# Side-chain edits in a minibinder directed at MmeI

The target was MmeI, a bacterial type IIL restriction-modification enzyme, represented by this segment: MQKKQPQLLIDFFIEKYKEEISMILPFTSSENRDYLPVGFEKEGTIISNGLFVIYDSSIFIFGVLSSKLHNLWTKVVSGKLESRIRYSVNLVYNNFPFPNISQKQKNEITELVFGVLDEREKHSQKTLAQLYDPDKMPEGLRKAHHALDKAIEQCYRPKPFESDEERLEYLFKMYEEMVSIERKKK

The starting design was a helical minibinder of 65 residues: ETLFEYLDKLSDRAFITVARAYMTVYVYGSEEEQEEAYEELEKAVEEMSEEELIEYAREVIEKFR

Backbone model:
């Protein structure tokens, strides 16, 4: 009798979820939100104004985009319009220093992403805008994001970040290194 | 029906919770614990109603986290 390989089951969940759903991001977001309300939409769904779609996504990328690190980066790098953050692929997504990760880290982050998604589904009658309102965010969802943040940040370095200033300093250091490497390859 | 065929039929809510349970077991469980938990999860997916399955999957998550 053939044993099922655990990684094949994990890959099935990732591929099944990803294949039927496109990842969406708001074009603008309140600067007061702790997290960008990154969502998924089924293929063929009408996309409302103010949403940006990423078609070639992964569960890992979703985890990073849903993190405090990415939200902080977005707040600093993007233009602001009347106290609202404007998300731009060219300014924000393409410049963001994504971490290099091991397969073990990828599995841990994927599990934590599904933790966030599971907490969202406990409140399935609420919109993402309602769930991510900083005054109304459910405690379980906030805790799931905190756990995801910890794992994402550990992909950058083992020592925890102690402030948002430290997080941003580290991200900009990585960005500058990425830009330096690209110039040398030319 | 295969396990994957049962999984394909789950609602989004049940699919997410079940997926989380499998992943939690994979990340935190020993090889022996994984084998035992996966056998029980497969039976649950095949035999339980979605409401029962969601509750069972959450119990698995809490056990291993």
């Amino acid at each position: 009798m053939q044993k099922k390989q655990p990684q094949l089951l994990i890959d099935f969940f990732i591929e099944k979820y990803k294949e039927e759903i496109s990842m969406i991001l708001p074009f603008t977001s309140s600067e007061n939100r702790d997290y960008l309300p990154v969502g998924f939409e089924k293929e063929g769904t009408i996309i409302s104004n103010g949403l940006f779609v990423i078609y070639d996504s992964s569960i890992f990328i979703f985890g990073v985009l849903s993190s405090k690190l990415h939200n902080l980066w977005t707040k600093v790098v993007s233009g602001k319009l009347e106290s609202r953050i404007r998300y731009s692929v060219n300014l924000v997504y393409n410049n963001f220093p994504f971490p290099n990760i091991s397969q073990k880290q990828k599995n841990e982050i994927t599990e934590l992403v599904f933790g966030v998604l599971d907490e969202r589904e406990k409140h399935s009658q609420k919109t993402l805008a309602q769930l991510y309102d900083p005054d109304k965010m459910p405690e379980g969802l906030r805790k799931a994001h905190h756990a995801l943040d910890k794992a994402i940040e550990q992909c950058y370095r083992p020592k925890p970040f102690e402030s948002d200033e430290e997080r941003l300093e580290y991200l900009f250091k990585m960005y500058e290194e990425m830009v330096s490497i690209e110039r040398k390859k030319k | 029906e295969t396990l994957f065929e049962y999984l394909d039929k789950l609602s989004d809510r049940a699919f997410i919770t079940v997926a989380r349970a499998y992943m939690t077991v994979y990340v935190y469980g020993s090889e022996e614990e994984q084998e035992e938990a996966y056998e029980e999860l497969e039976k649950a997916v095949e035999e339980m109603s979605e409401e029962e399955l969601i509750e069972y999957a959450r119990e698995v998550i809490e056990k291993f986290r």

The site was mostly helical. On the target, a hydrophobic patch formed by Pro6, Leu9, Ile10, Phe12, Phe13 and Phe114 adjoined the acidic residues Glu111, Asp118 and Glu121. The binder laid its second helix across both regions, with its other helices touching the margins. All structures and binding outcomes described here were computed, not measured.

## p.Gln34Leu

Gln34, in the binder's third helix, only grazed target Pro6 before it was replaced with leucine. In essence, p.Gln34Leu pushed predicted binding sharply downward. The variant could not be placed reliably on the target, and so marginal an original contact did not explain the loss. The starting design was retained.

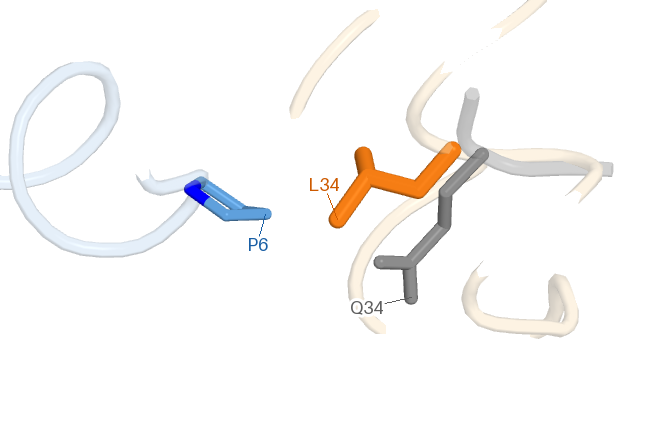
The p.Gln34Leu variant laid onto the earlier pose, with the old side chain in gray, the new one in orange and target Pro6 in blue. Only one of the repeated predictions is pictured each time, with dashes for its possible hydrogen bonds; the text goes by what most predictions agree on, which may be fewer bonds.

## p.Thr17Leu/p.Ala19Phe

Both edits fell in the binder's second helix, where Thr17 hydrogen-bonded to target Asp118 and Ala19 rested against target Phe13 and Phe114. The p.Thr17Leu/p.Ala19Phe variant showed greatly reduced predicted binding and was discarded. No dependable pose emerged. Leucine could not supply the hydrogen bond, and phenylalanine may have overfilled a space suited to a methyl group, but the two effects were not separated.

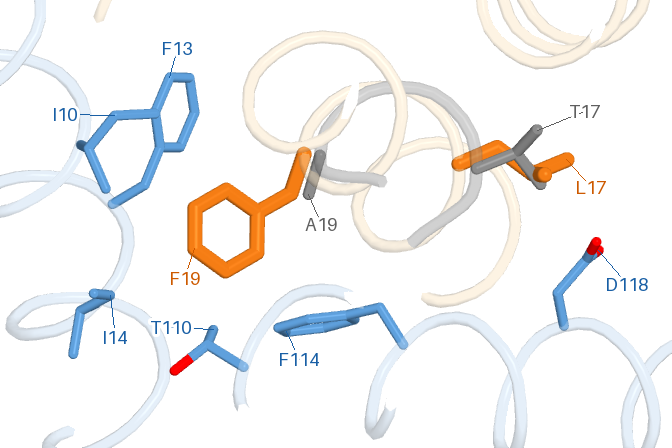
The p.Thr17Leu/p.Ala19Phe edits beside target Phe13, Phe114 and Asp118.

## p.Ile16Gly

Glycine replaced binder Ile16, a second-helix residue nestled among target Tyr17, Leu117, Asp118 and Glu121. Introduced into the best design so far, p.Ile16Gly severely impaired modelled binding and was not kept. The binder's placement became uncertain. Glycine probably both emptied a well-packed site and loosened the helix through its backbone flexibility.

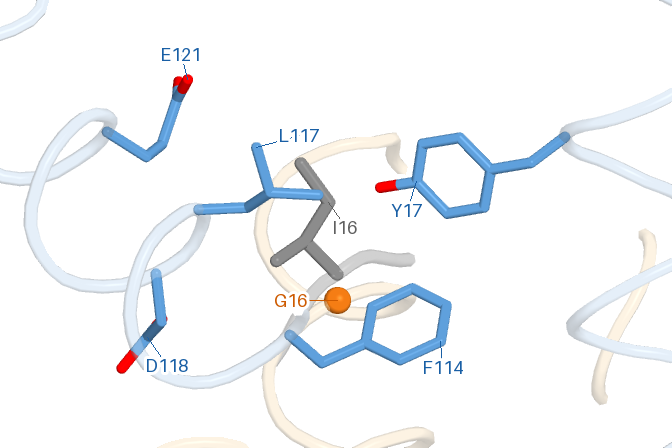
The p.Ile16Gly edit among target Tyr17, Phe114, Leu117, Asp118 and Glu121.

## p.Asp8Glu/p.Thr24Met

Before these edits, Asp8 in the binder's first helix formed a salt bridge with target Lys16, and Thr24 in its second hydrogen-bonded to target Glu111. As far as predicted binding went, p.Asp8Glu/p.Thr24Met was detrimental, and the pair was dropped. The complex was too uncertain to assign new contacts. Methionine's lack of a hydroxyl may have mattered, although this design alone could not exclude an effect of the longer acid.

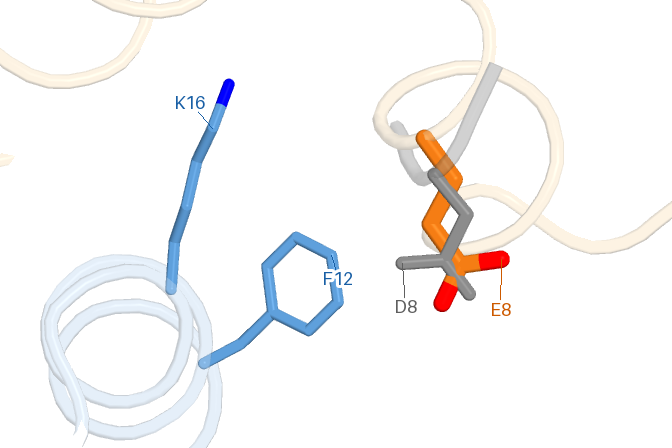
The p.Asp8Glu edit near target Phe12 and Lys16.

## p.Asp8Glu/p.Arg13Lys

Binder Asp8, the partner of target Lys16, again became glutamate, while lysine replaced binder Arg13, a second-helix residue that brushed target Glu121. Once p.Asp8Glu/p.Arg13Lys was made, the binder was expected to grip about as tightly as the best design so far, which stayed in place.

Glu8 exchanged the salt bridge for packing against target Phe12, and Lys13 kept the faint contact. This apparent tolerance of Glu8 suggested, without proving, that Met24 had caused the preceding loss.

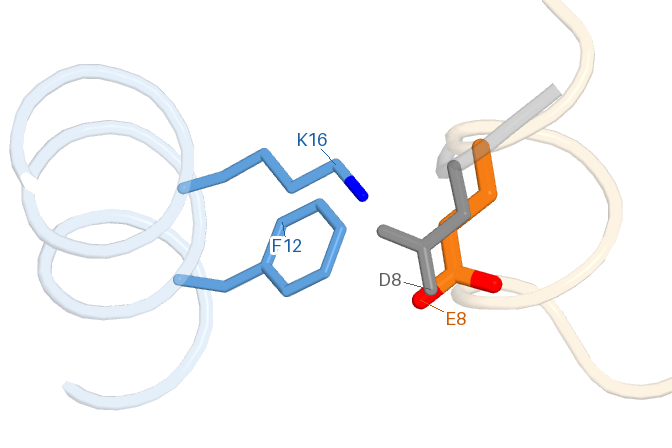
The p.Asp8Glu edit with target Phe12 and Lys16.

## p.Ile16Pro/p.Tyr38Phe

Proline replaced binder Ile16 in its site between target Tyr17, Leu117, Asp118 and Glu121. Phenylalanine replaced binder Tyr38, which reached target Pro6 from the third helix. Overall, p.Ile16Pro/p.Tyr38Phe pushed computed binding downward, and neither edit was adopted. The model settled on no trustworthy arrangement. Proline, lacking a backbone amide hydrogen, may have distorted the second helix, though loss of the tyrosine hydroxyl could also have contributed.

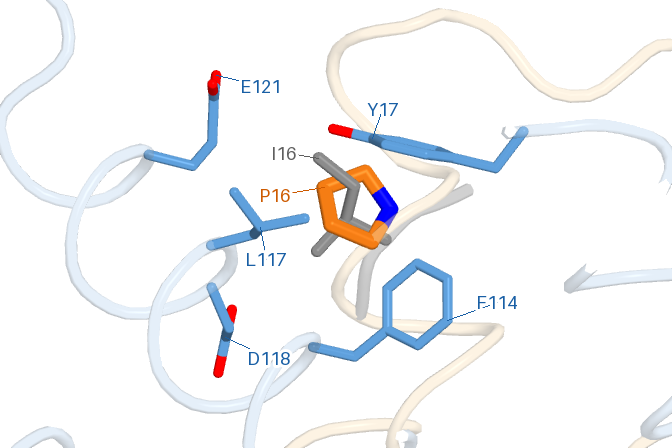
The p.Ile16Pro edit facing target Tyr17, Leu117, Asp118 and Glu121.

## p.Tyr28Ile

Tyr28, at the end of the binder's second helix, made only glancing contact with target Glu111. The p.Tyr28Ile variant showed improved predicted binding and became the best design so far.

Ile28 itself had no persistent contact with the target. Elsewhere, binder Arg20 gained a salt bridge to target Glu119 while approaching the like-charged Lys122, binder Tyr38 shifted from target Pro6 to Leu9, and binder Ile16 lost contact with target Tyr17. The benefit was probably indirect, perhaps through a small change in how the helix was seated.

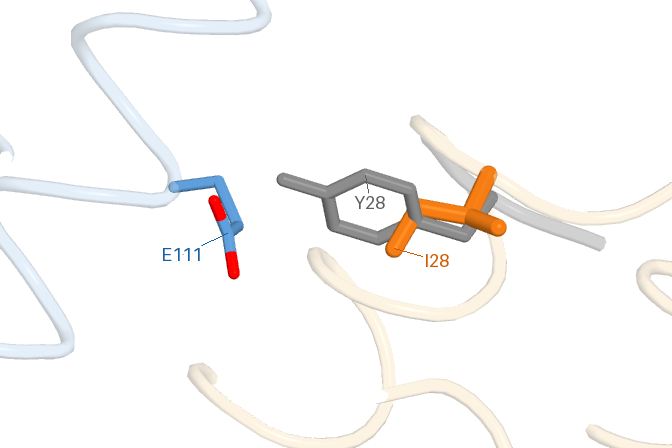
The p.Tyr28Ile edit near target Glu111.

## p.Arg20His/p.Arg58Asp

Two binder arginines were edited together. Arg20, in the second helix, lay over target Phe114 and Gly115 and formed salt bridges with Asp118 and Glu119. Arg58, in the fourth, also paired with target Asp118, and both sat near target Lys122. Swapped into the best design so far, p.Arg20His/p.Arg58Asp boosted modelled binding, and both edits were carried forward.

His20 preserved the packing and hydrogen-bonded to target Asp118. Binder Asp58 lay near that same acid, and binder Asp8 came close to target Glu20. A compact ring at position 20 and less positive charge beside Lys122 may have outweighed these repulsions and the lost salt bridges.

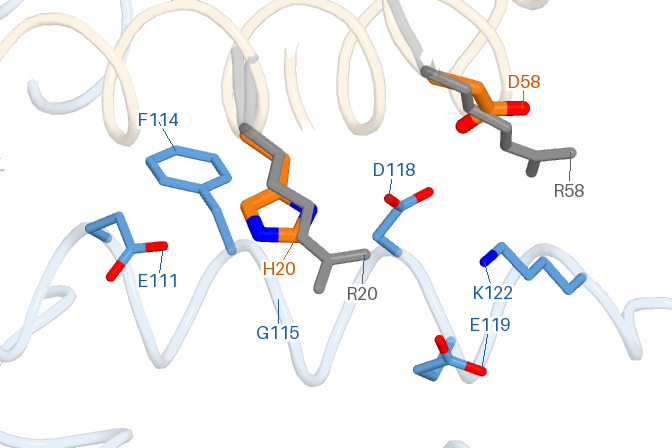
The p.Arg20His/p.Arg58Asp edits with target Phe114, Gly115, Asp118, Glu119 and Lys122.

## p.Tyr6Ala

Alanine replaced Tyr6, a residue of the binder's first helix with no lasting target contact. For predicted binding, p.Tyr6Ala was beneficial, and it was retained.

Ala6 also stayed off the target, but binder Arg13 now leaned on target Lys122, binder Ile16 reached target Phe114, and binder His20 added a hydrogen bond to target Glu111. Binder Asp8 left the vicinity of target Glu20, and binder Tyr38 lost contact with target Leu9. Removing the bulky ring may have let the helices settle more favorably.

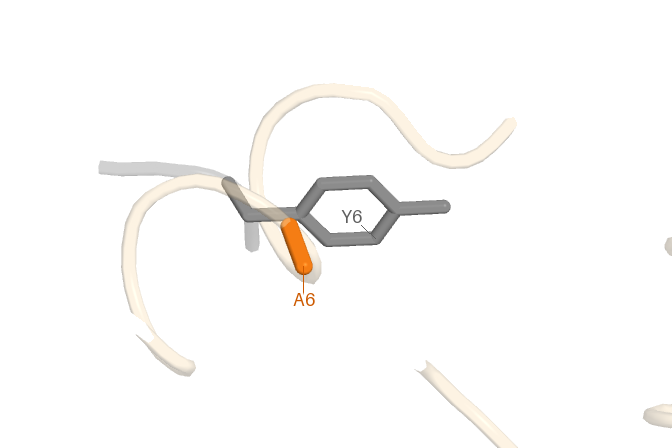
The p.Tyr6Ala edit, with no target residue close enough to be drawn.

## p.Asp58His

Binder Asp58, which sat close to the like charge of target Asp118, was changed to histidine. With p.Asp58His made, the binder was predicted to hold the target far more loosely than the best design so far, so aspartate remained.

His58 hydrogen-bonded to target Asp118 and touched Lys122, and binder Phe15 gained contact with target Tyr17. However, binder Arg13 lost both its salt bridge to Asp118 and its packing against Lys122. Asp58 may have helped to position that arginine, whereas histidine competed for its partners.

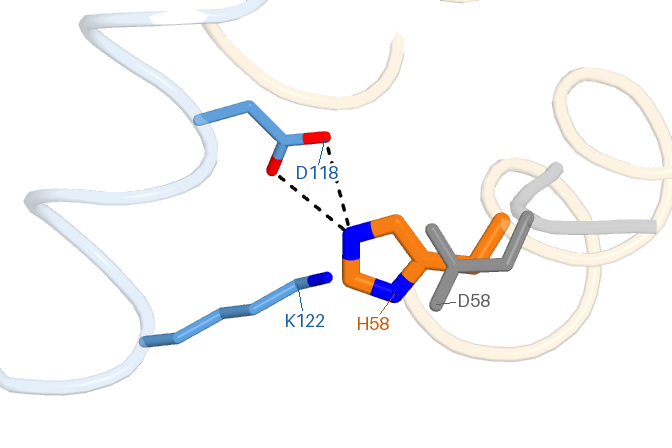
The p.Asp58His edit beside target Asp118 and Lys122.

## p.Glu31Ile/p.Tyr38Met

These edits altered the binder's third helix, where Glu31 had no stable target contact and Tyr38 rested on target Pro6. In short, p.Glu31Ile/p.Tyr38Met drove computed binding steeply downward and was set aside.

Ile31 remained off the interface, while Met38 met target Lys4. Binder Tyr22 gained contacts with target Pro6 and Ile10, but binder Ile16 parted from target Phe114, and binder His20 from target Glu111. Either edit might have shifted the binder at the expense of these central contacts.

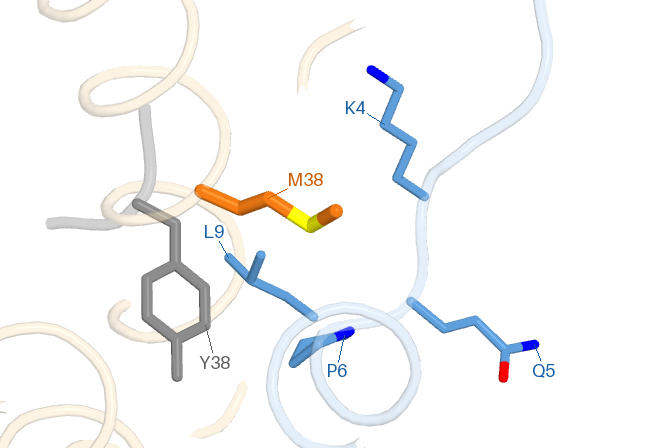
The p.Tyr38Met edit near target Lys4, Gln5, Pro6 and Leu9.

## p.Gln34Leu/p.Glu42Gln

In the same helix, leucine replaced binder Gln34, which scarcely reached target Pro6, and glutamine replaced binder Glu42, which had no regular partner on the target. The p.Gln34Leu/p.Glu42Gln variant showed stronger predicted binding and became the best design so far.

Leu34 packed against Pro6, while Gln42 stayed clear of the target. Binder Tyr22 gained a hydrogen bond to the Pro6 backbone and packing against target Pro6 and Ile10. Binder Leu3 and Tyr26 lost their respective contacts with target Leu9 and Pro6. Leucine plausibly suited the nonpolar proline ring, but it had fared very poorly alone in the starting design, so any benefit apparently depended on Gln42 or the intervening edits.

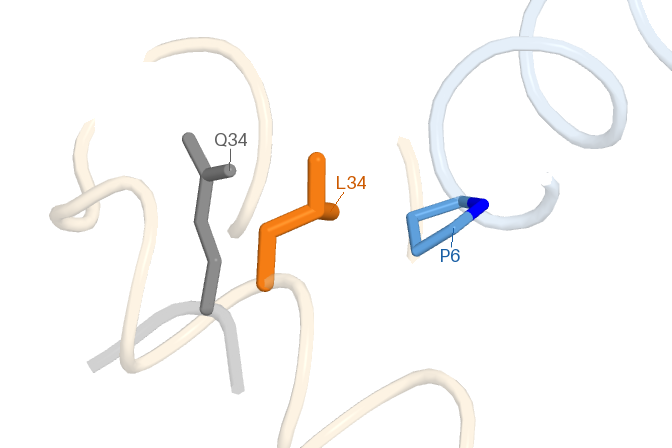
The p.Gln34Leu edit next to target Pro6.

## p.Ile16Tyr

Binder Ile16, by now surrounded by target Tyr17, Phe114, Leu117, Asp118 and Glu121, was exchanged for tyrosine. Placed in the best design so far, p.Ile16Tyr greatly impaired predicted binding and was rejected. No reliable complex was obtained. Together with the glycine and proline designs, this suggested a site fitted to a medium-sized aliphatic side chain on an intact helix.

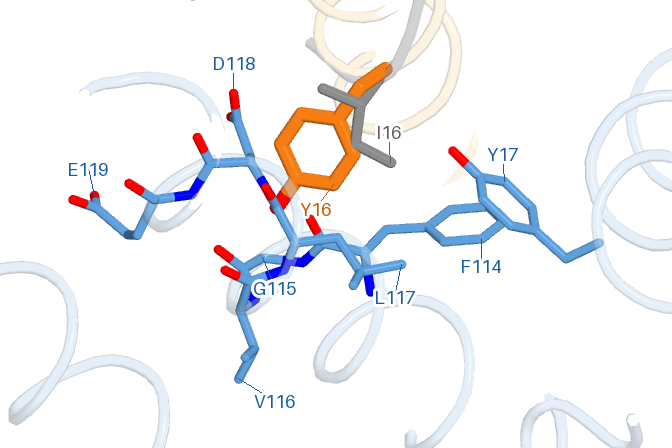
The p.Ile16Tyr variant laid onto the earlier pose, with target Tyr17, Phe114, Leu117 and Asp118.

## p.His20Arg

This edit restored arginine in place of binder His20, which hydrogen-bonded to target Glu111 and Asp118 and covered Phe114 and Gly115. In terms of modelled binding, p.His20Arg was highly detrimental, and histidine was kept.

The variant's position on the target was unresolved. Histidine seemed to fit between the two acids better than the longer, more flexible arginine. Because earlier designs had accommodated Arg20, the size of the penalty probably reflected the other edits now present.

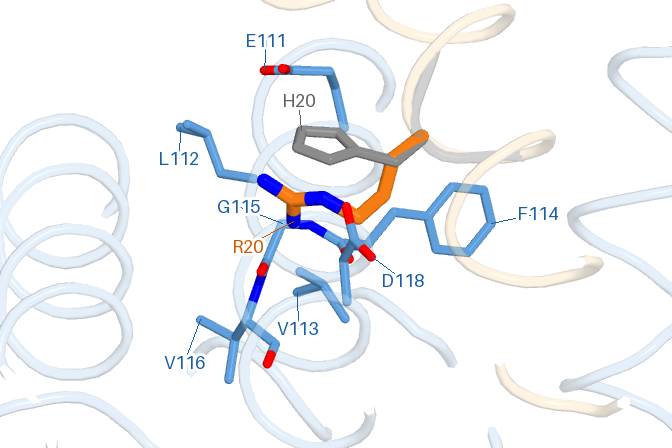
The p.His20Arg variant laid onto the earlier pose, with target Glu111, Phe114, Gly115 and Asp118.

## p.Glu39Asp

Glu39, in the binder's third helix, had no sustained contact with the target. After p.Glu39Asp, the binder was expected to grip about as firmly as the best design so far, and the edit was not taken up. Asp39 likewise lay outside the interface, where shortening an acid presumably mattered little.

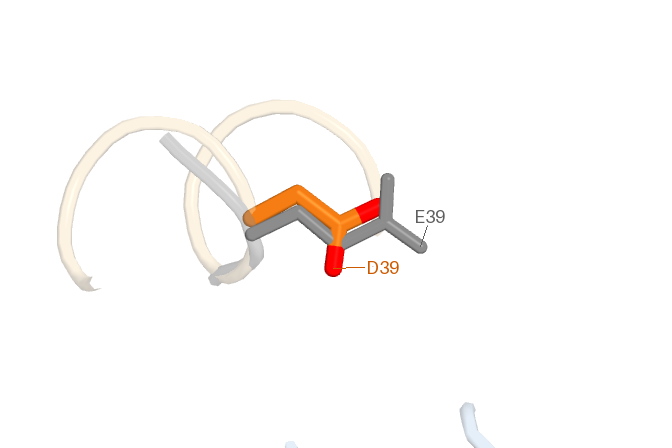
The p.Glu39Asp edit, with no target residue near enough to appear.

## p.Ser30Thr

Binder Ser30 occupied the loop between the second and third helices, without steadily touching the target. Essentially, p.Ser30Thr moved predicted binding in neither direction, and serine stayed. Thr30 found no target partner either, and the loop apparently had room for an extra methyl group.

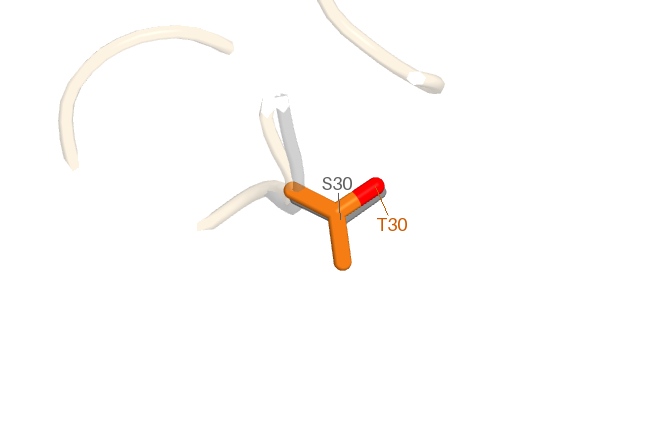
The p.Ser30Thr edit, with no target residue within drawing range.

## p.Glu46Lys

Lysine reversed the charge of binder Glu46, a third-helix residue with no consistent target contact. The p.Glu46Lys variant showed roughly unchanged computed binding and was not carried forward. Lys46 did not engage the target, and was probably too distant for its charge to matter.

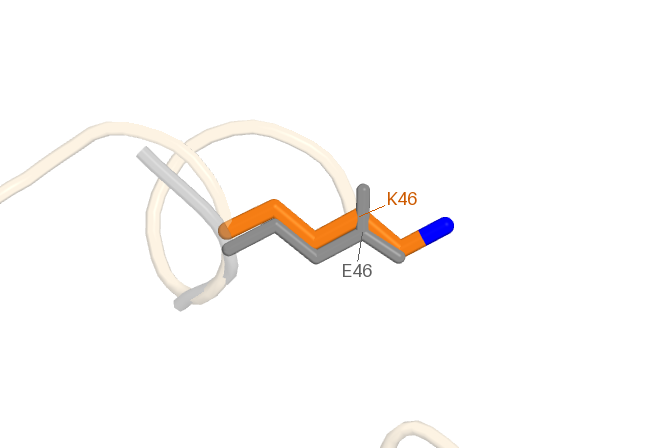
The p.Glu46Lys edit, with no target residue close enough to show.

## p.Tyr22His

Tyr22, in the binder's second helix, hydrogen-bonded to the backbone of target Pro6 and lay against Pro6, Leu9, Ile10 and Phe13. Substituted into the best design so far, p.Tyr22His greatly weakened predicted binding, so tyrosine was retained.

His22 kept the hydrogen bond and most neighbors but no longer packed against Pro6, and binder Thr24 lost its packing against target Glu111. The smaller, more polar ring probably covered this hydrophobic patch less effectively.

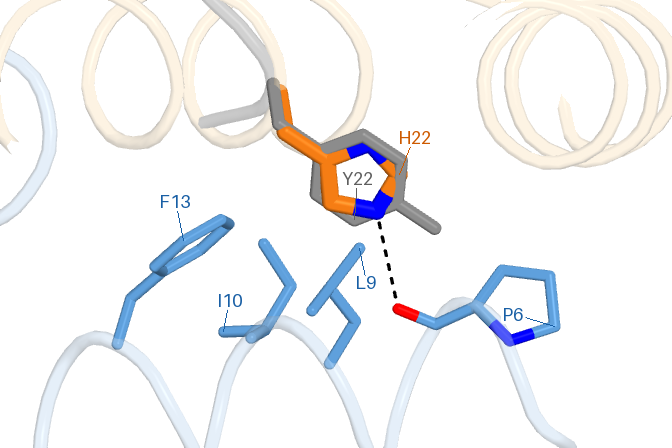
The p.Tyr22His edit among target Pro6, Leu9, Ile10 and Phe13.

## The combined edits

The best design overall carried p.Tyr6Ala/p.Arg20His/p.Tyr28Ile/p.Gln34Leu/p.Glu42Gln/p.Arg58Asp and was predicted to bind far better than the starting design.

Its sequence was: ETLFEALDKLSDRAFITVAHAYMTVYVIGSEEELEEAYEELQKAVEEMSEEELIEYADEVIEKFR

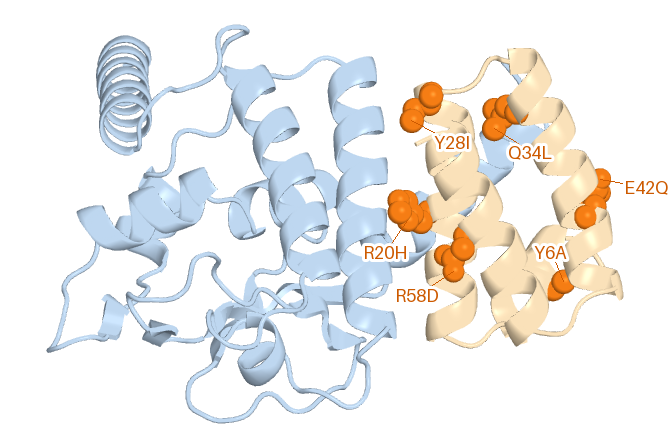
The whole final complex, with the target in pale blue, the binder in pale orange and side chains that differ from the start as orange spheres.

The predictions favored an interface carried by the binder's second helix. This meant isoleucine at position 16, histidine at 20 to span target Glu111 and Asp118, and tyrosine at 22 to cover the patch around target Pro6. Paired edits gave less direct support for a small residue at binder position 19, hydrogen-bonding threonines at 17 and 24, and tyrosine at 38. Binder Phe4, Leu7, Phe15, Met23, Tyr26 and Val27 supplied further packing but were never varied.

Around this core, the predictions favored smaller nonpolar residues over tyrosine at binder positions 6 and 28, aspartate at 58 despite the neighboring target acid, and Leu34 only alongside Gln42 and the earlier gains. Edits at 30, 39 and 46 offered no advantage. The changes to avoid, as modelled, were removing the side chain at 16 or making it a bulky aromatic, putting proline in that helix, shrinking the ring at 22, and choosing residues at 20 or 58 on charge complementarity alone.